# Mutating a nanobody against a bacterial nucleotidyltransferase domain

The starting design is a 112-residue nanobody that sits against a mostly helical patch of its target, a bacterial polymerase beta nucleotidyltransferase domain-containing protein.

Target: MNKIIYLISTHINIFELFTEVYIFGSIVKNSEFPNDIDLLLVYEEYTKEIENEKNIIDEFLATLFKLEIDITLLSEKELMQTNFLEKISFNYQKLK

Starting design: EVQLVESGGGLVQAGGSLRLSCVASGIALSTAVMAWYRQPPGNERDWVATIFKEREVYADSVKGRFTVSRDNAKNTLYLQMNSLEPEDTATYYCWDLSNDIWGQGTLVTVSS

Structure prediction before any mutation:
């Protein structure tokens, strides 16, 4: 198992404010030497707490993995309306 | 050389409390991502808790009973374990997650 995916999955409850979590990009396609970690965090309703939690998660993961963390935030409605998962050619792993 | 040394394990009755320590040398715990893991007899290591700066994250099985903390001046990580149950019997390890460095472990036995 990829160490990055293993550690994120072990700590899945850091994402308790988010309804869905996806990891995508180079780590999913060929994870031996990723340049960065791409995450999609899906929320139900935008709040200040969501923004603060995204920033905490960013810092935590960046420190843990020593890589750039690219977080995309979408509401459940925006996820459906933008076709984001189709735009990344369904190259993702759903973690939550 | 980076070293992590756990201590504070022992025999305790169910319902009791125990505080584990993990003394670090060669790294600064103030900026590290540190975790406690435990290995029950005959089983794999299970995640217990992680601390990074002011953020603490707990496994569901210990939430509300265990508290992870650190003392940056002493470069020491702590695990306060309350309301101990026989299922908490395990060897407890501290782990520097970023650098993949483990301590030697300290045994906790909870008797009924």
């Amino acid at each position: 198992m990829n160490k990055i995916i293993y550690l994120i999955s072990t700590h899945i409850n850091i994402f308790e404010l988010f309804t869905e979590v996806y990891i995508f990009g180079s780590i999913v396609k060929n994870s031996e030497f990723p340049n960065d970690i791409d995450l999609l965090l899906v929320y139900e309703e935008y709040t200040k707490e969501i923004e603060n939690e995204k920033n905490i998660i960013d810092e935590f993961l960046a420190t843990l993995f020593k890589l750039e963390i690219d977080i995309t935030l979408l509401s459940e409605k925006e996820l459906m309306q933008t076709n984001f998962l189709e735009k990344i050619s369904f190259n993702y792993q759903k973690l939550k | 050389e980076v070293q992590l040394v756990e201590s504070g394990g022992g025999l305790v009755q169910a319902g009791g409390s125990l505080r584990l320590s993990c003394v670090a040398s060669g790294i600064a715990l103030s900026t590290a991502v540190m975790a406690w893991y435990r290995q029950p007899p005959g089983n794999e290591r299970d995640w217990v808790a992680t601390i990074f700066k002011e953020r603490e994250v707990y496994a569901d099985s210990v939430k509300g009973r265990f508290t992870v903390s650190r003392d940056n001046a002493k470069n020491t990580l702590y695990l306060q374990m309350n309301s101990l149950e026989p299922e908490d019997t395990a060897t407890y390890y501290c782990w520097d997650l970023s650098n993949d460095i483990w301590g030697q472990g300290t045994l906790v036995t909870v008797s009924s």

Numbering runs sequentially along each chain rather than by an antibody scheme. The binder's V33, in CDR1, rests on the target's F60, T63 and L64. In CDR2, F52 lies against the target's E59, F60 and T63, while K53 and R55 form salt bridges with the target's E59 and E53. The binder's W47, T50 and V57 cover the target's stretch from T10 to I14, and CDR3 reaches the target's L7, L64 and K66.

All structures and binding effects here are computed rather than measured, and could be mistaken. Each mutant is made from the running best and compared with it.

## F52V

The binder bearing F52V is predicted to engage the target less tightly than the starting design does. Valine keeps the phenylalanine's contact with the target's F60 and picks up I56, but no longer reaches E59 or T63. Polar contacts appear elsewhere, while the binder's V33, W47 and T50 each lose some packing, which may be the greater cost.

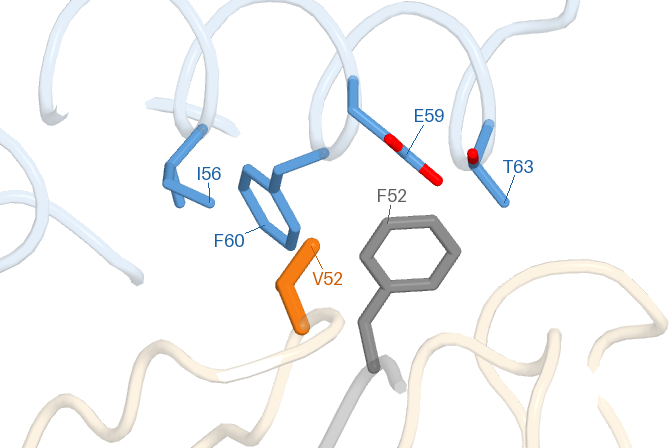
Close-up of F52V beside the target's I56, E59, F60 and T63, with the old side chain gray, the new one orange and target residues blue. Throughout, dashed lines are the polar contacts of just the one model drawn; the text goes by what most predictions agree on, which may be fewer bonds.

## D100K

D100K probably makes a far worse binder, and no reliable bound pose is predicted for it. The aspartate in CDR3 only grazes the target's K3, but a lysine would put one positive charge near another. Repulsion is a plausible cause, though hard to confirm without a pose.

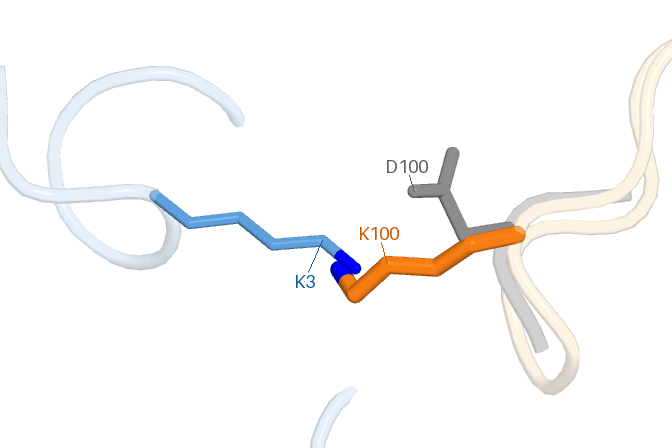
D100K laid onto the earlier design's pose, with the target's K3.

## F52S

With F52S, predicted affinity stays about flat. Serine touches only the target's F60, and the binder's K53 loses its salt bridge to the target's E59. The binder's E54 and R55 now lean on the target's E59 and F60, perhaps compensating, though the contacts don't settle why serine fares better than valine. The starting design remains the running best.

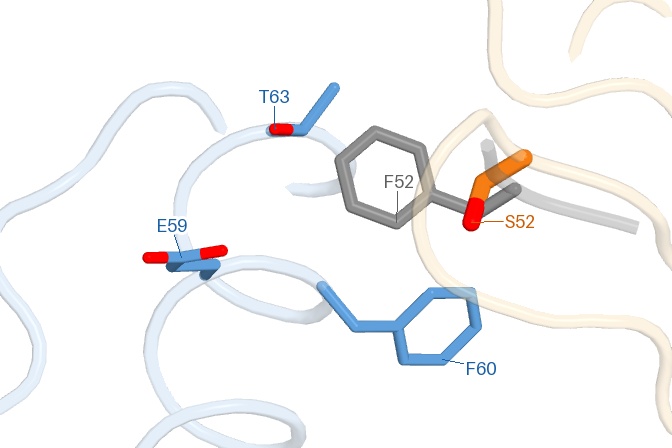
F52S with the target's E59, F60 and T63.

## R55K

Where R55K is made, the binder's predicted affinity climbs. Lysine keeps this CDR2 position's salt bridge to the target's E53 and also packs against I56, while the binder's D60 gains a hydrogen bond to the target's N13. Lysine's slimmer end may let its carbon chain settle on the isoleucine without giving up the charge pair. R55K is carried forward.

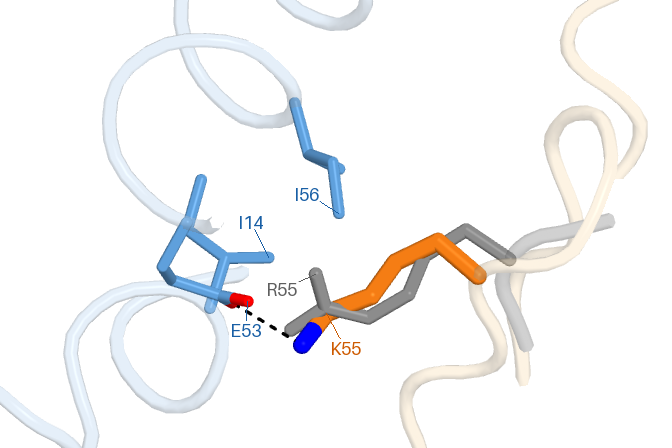
R55K with the target's I14, E53 and I56.

## S98G

Relative to the running best, S98G weakens the modelled interaction. The CDR3 serine hydrogen-bonds to the backbone of the target's T63, whereas glycine bonds through its own backbone to the target's K66. The binder also loses polar contacts with the target's N13 and E16. Glycine's flexibility may leave the loop less settled.

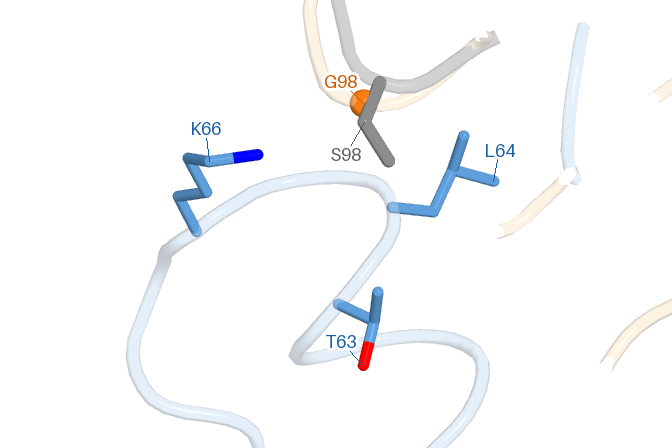
S98G with the target's T63, L64 and K66.

## N99R

Taken alone, N99R may well bind as tightly as the running best, by prediction. The asparagine's hydrogen bond to the target's K66 disappears, arginine finds no lasting partner, and the binder's S98 loses its bond to the target's T63. These bonds seem to contribute little here, perhaps because water can replace them. The mutation is not kept.

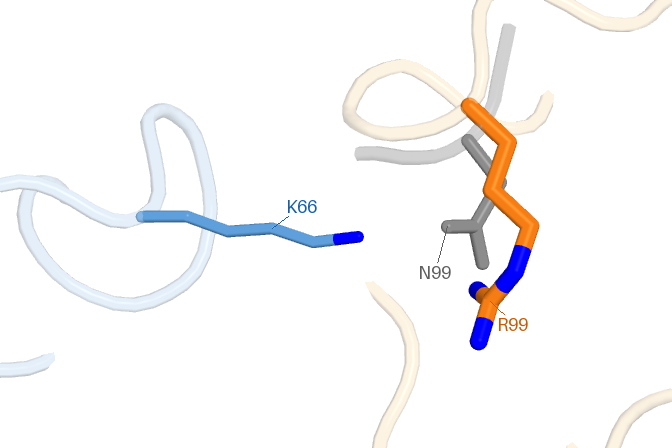
N99R with the target's K66.

## L97F

The L97F mutant is expected to engage the target far less tightly than the running best does. Phenylalanine keeps the leucine's contact with the target's L64 and adds H11, but the binder loses polar contacts with the target's N13, E16 and T63. The ring may be too bulky for this spot in CDR3, shifting the surrounding interface.

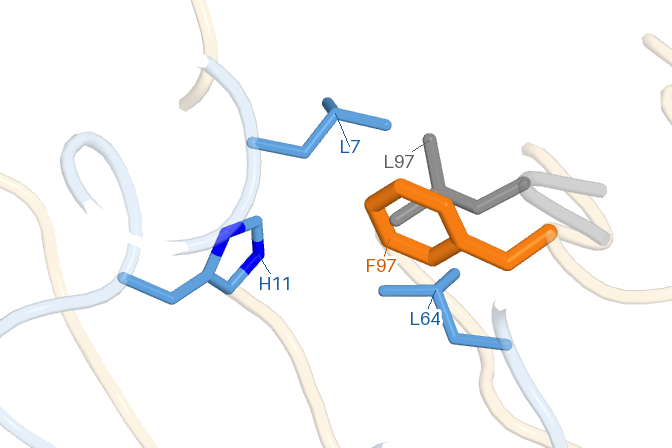
L97F with the target's L7, H11 and L64.

## V33F

The prediction for V33F is a much worse binder. Valine fits against the target's F60, T63 and L64, while phenylalanine gives up L64 and extends to E59. The binder's F52 moves off the target's E59 and T63 and onto I56, which suggests that the two rings compete for the same space.

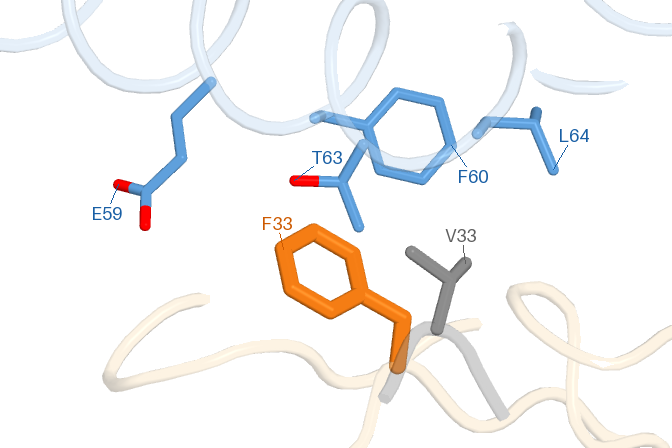
V33F with the target's E59, F60, T63 and L64.

## F52Y

Computed affinity drops sharply with F52Y. Tyrosine keeps the phenylalanine's packing and adds hydrogen bonds to the target's E59 and T63, while the binder's K53 stops packing on that glutamate. The contacts don't explain so large a drop. A hydroxyl at the ring's tip must shed water to enter an interface, and the new bonds may not repay that cost.

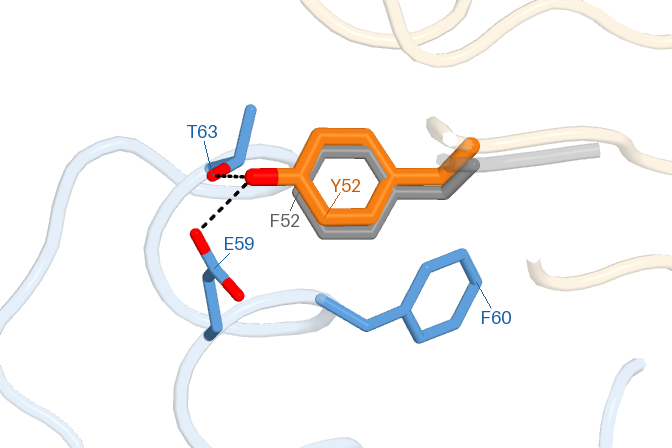
F52Y with the target's E59, F60 and T63.

## S98Y

With S98Y, the binder's expected affinity slips. Tyrosine trades the serine's bond to the target's T63 backbone for packing on K66. The binder's N99 and W47 also lose their hydrogen bonds to the target's K66 and H11, respectively, so the large ring may disturb more than its own site.

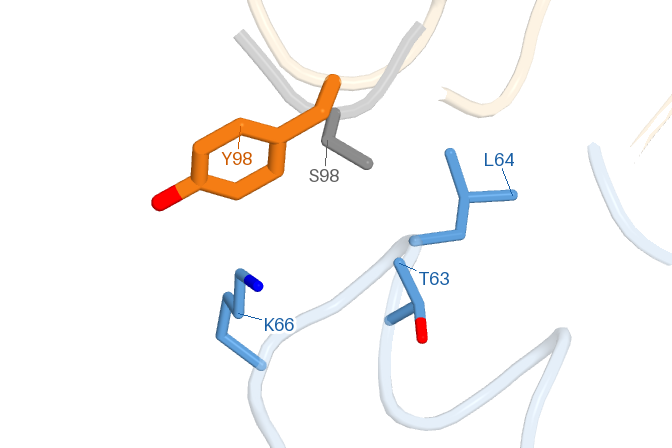
S98Y with the target's T63, L64 and K66.

## V57L

Relative to the running best, V57L makes the predicted interaction stronger. Valine, in CDR2, lies against the target's N13 and I14, and the longer leucine lies against H11 and I14. Polar contacts with the target's N13 and E16 are lost, as is the packing of the binder's T50 on the target's F60, but a better nonpolar fit apparently outweighs them. The running best is now R55K/V57L.

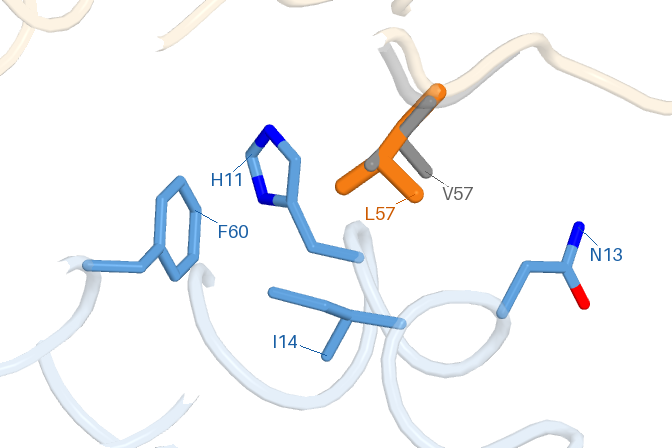
V57L with the target's H11, N13, I14 and F60.

## L57R

On its own, L57R is predicted to bind far less tightly than the running best. Arginine still touches the target's I14 and forms a salt bridge with E53, but loses H11. The binder's K55 already pairs with that glutamate, so a second positive charge probably offers little in return for the leucine's fit.

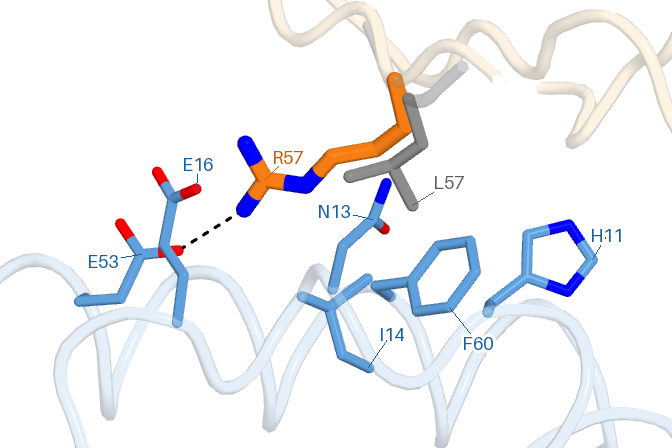
L57R with the target's H11, I14 and E53.

## T31L

The binder bearing T31L is modelled to engage the target about as tightly as the running best does. Threonine and leucine alike only brush the target's T63 from the edge of CDR1, so the extra nonpolar surface has little to rest on. The threonine stays.

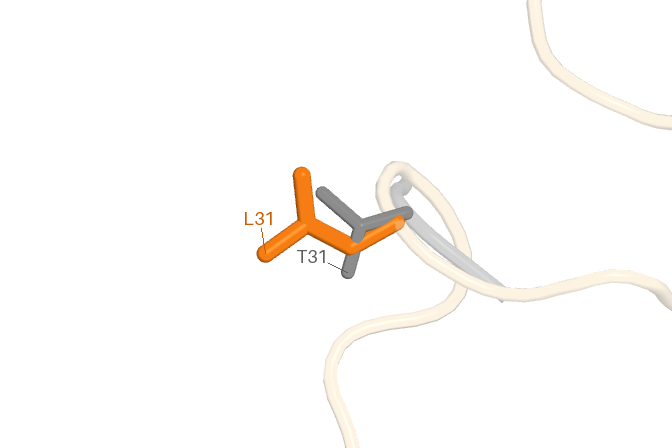
T31L, with no target residue close enough to be drawn.

## S98R

S98R is probably a worse binder, going by the prediction. Arginine keeps a hydrogen bond to the target's T63 backbone, though the binder's N99 loses its bond to the target's K66. Since N99R lost that bond without evident cost, the contacts give no full explanation. Serine may simply suit the loop's shape better than glycine or a large residue.

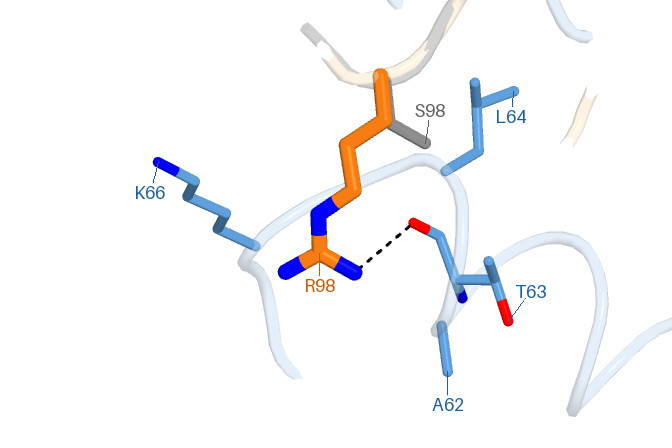
S98R with the target's T63, L64 and K66.

## L57T

Predicted affinity is far down with L57T. Leucine packs against the target's H11 and I14, but threonine hardly reaches either. Being both shorter and more polar, it probably leaves this patch poorly covered.

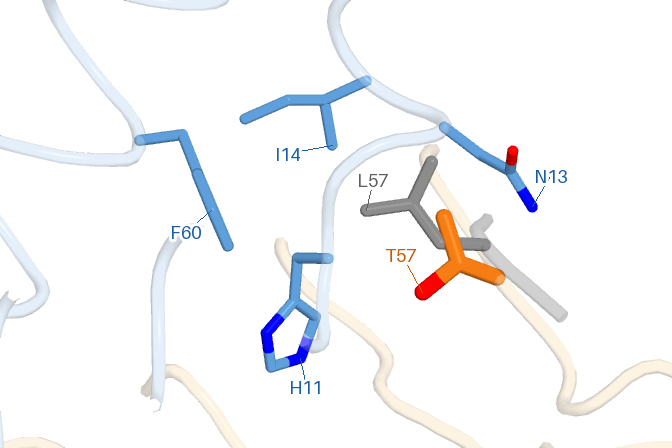
L57T with the target's H11, N13, I14 and F60.

## L57P

Where L57P is made, modelled affinity falls steeply. Proline loses the leucine's contact with the target's I14 and only skims H11. Lost packing is again a likely cause, and proline's rigid ring may also strain the binder's backbone.

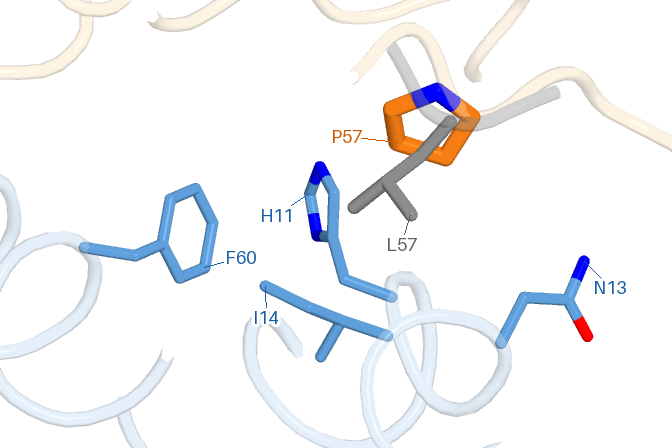
L57P with the target's H11, N13, I14 and F60.

## F52R

Relative to the running best, F52R makes the predicted interaction far weaker, and no dependable pose emerges. Arginine might in principle pair with the target's E59, but it replaces a ring that also packs on F60 and T63. Like tyrosine, it may be too long and polar for this site.

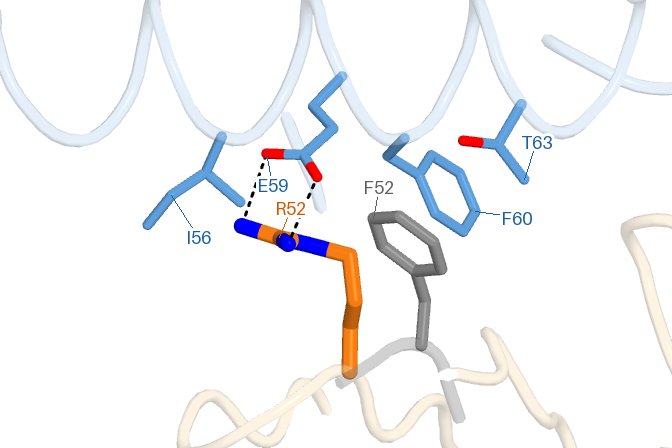
F52R with the target's I56, E59, F60 and T63.

## The final design: R55K/V57L

The best design overall carries R55K/V57L. It is predicted to bind far better than the starting design, and its interface is modelled with confidence.

Final design: EVQLVESGGGLVQAGGSLRLSCVASGIALSTAVMAWYRQPPGNERDWVATIFKEKELYADSVKGRFTVSRDNAKNTLYLQMNSLEPEDTATYYCWDLSNDIWGQGTLVTVSS

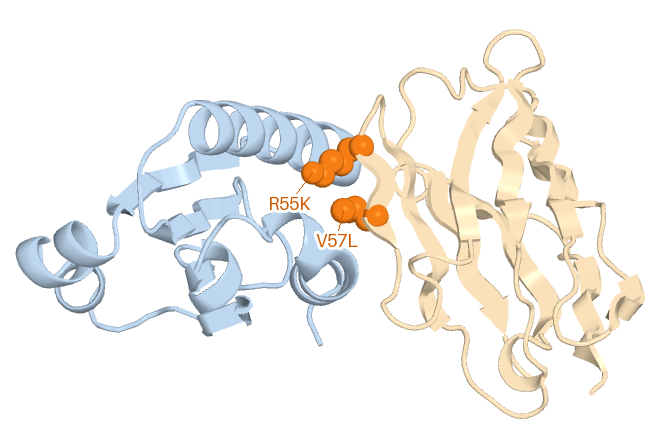
The final complex, with the target pale blue, the binder pale orange and the side chains that differ from the start as orange spheres.

## What this target wants from a binder

The predictions favor nonpolar side chains of the right size on two patches. Against the target's F60, T63 and L64, they favor the binder's V33 and L97, and phenylalanine at either position is heavily penalized. The binder's F52 shares this patch, where serine is tolerated, valine does worse, and tyrosine and arginine do far worse. Against the target's H11 and I14, leucine at binder position 57 beats valine, while arginine, threonine and proline are best avoided. The binder's W47 and T50 also hold the target's H11, though neither was varied.

Around these patches, the predictions favor complementary charges. Lysine at binder position 55 pairs with the target's E53 while packing on I56, and the binder's K53 pairs with the target's E59. The binder's D100 forms a salt bridge with the target's K3 in the final design, and lysine in its place is strongly disfavored. Serine is preferred at binder position 98, beside the target's T63 backbone, while positions 31 and 99 each accept the one substitution tried.

Above all, the predictions favor fit over added contacts. F52Y gains hydrogen bonds, L57R a salt bridge and L97F a packing partner, yet each is expected to bind far more weakly.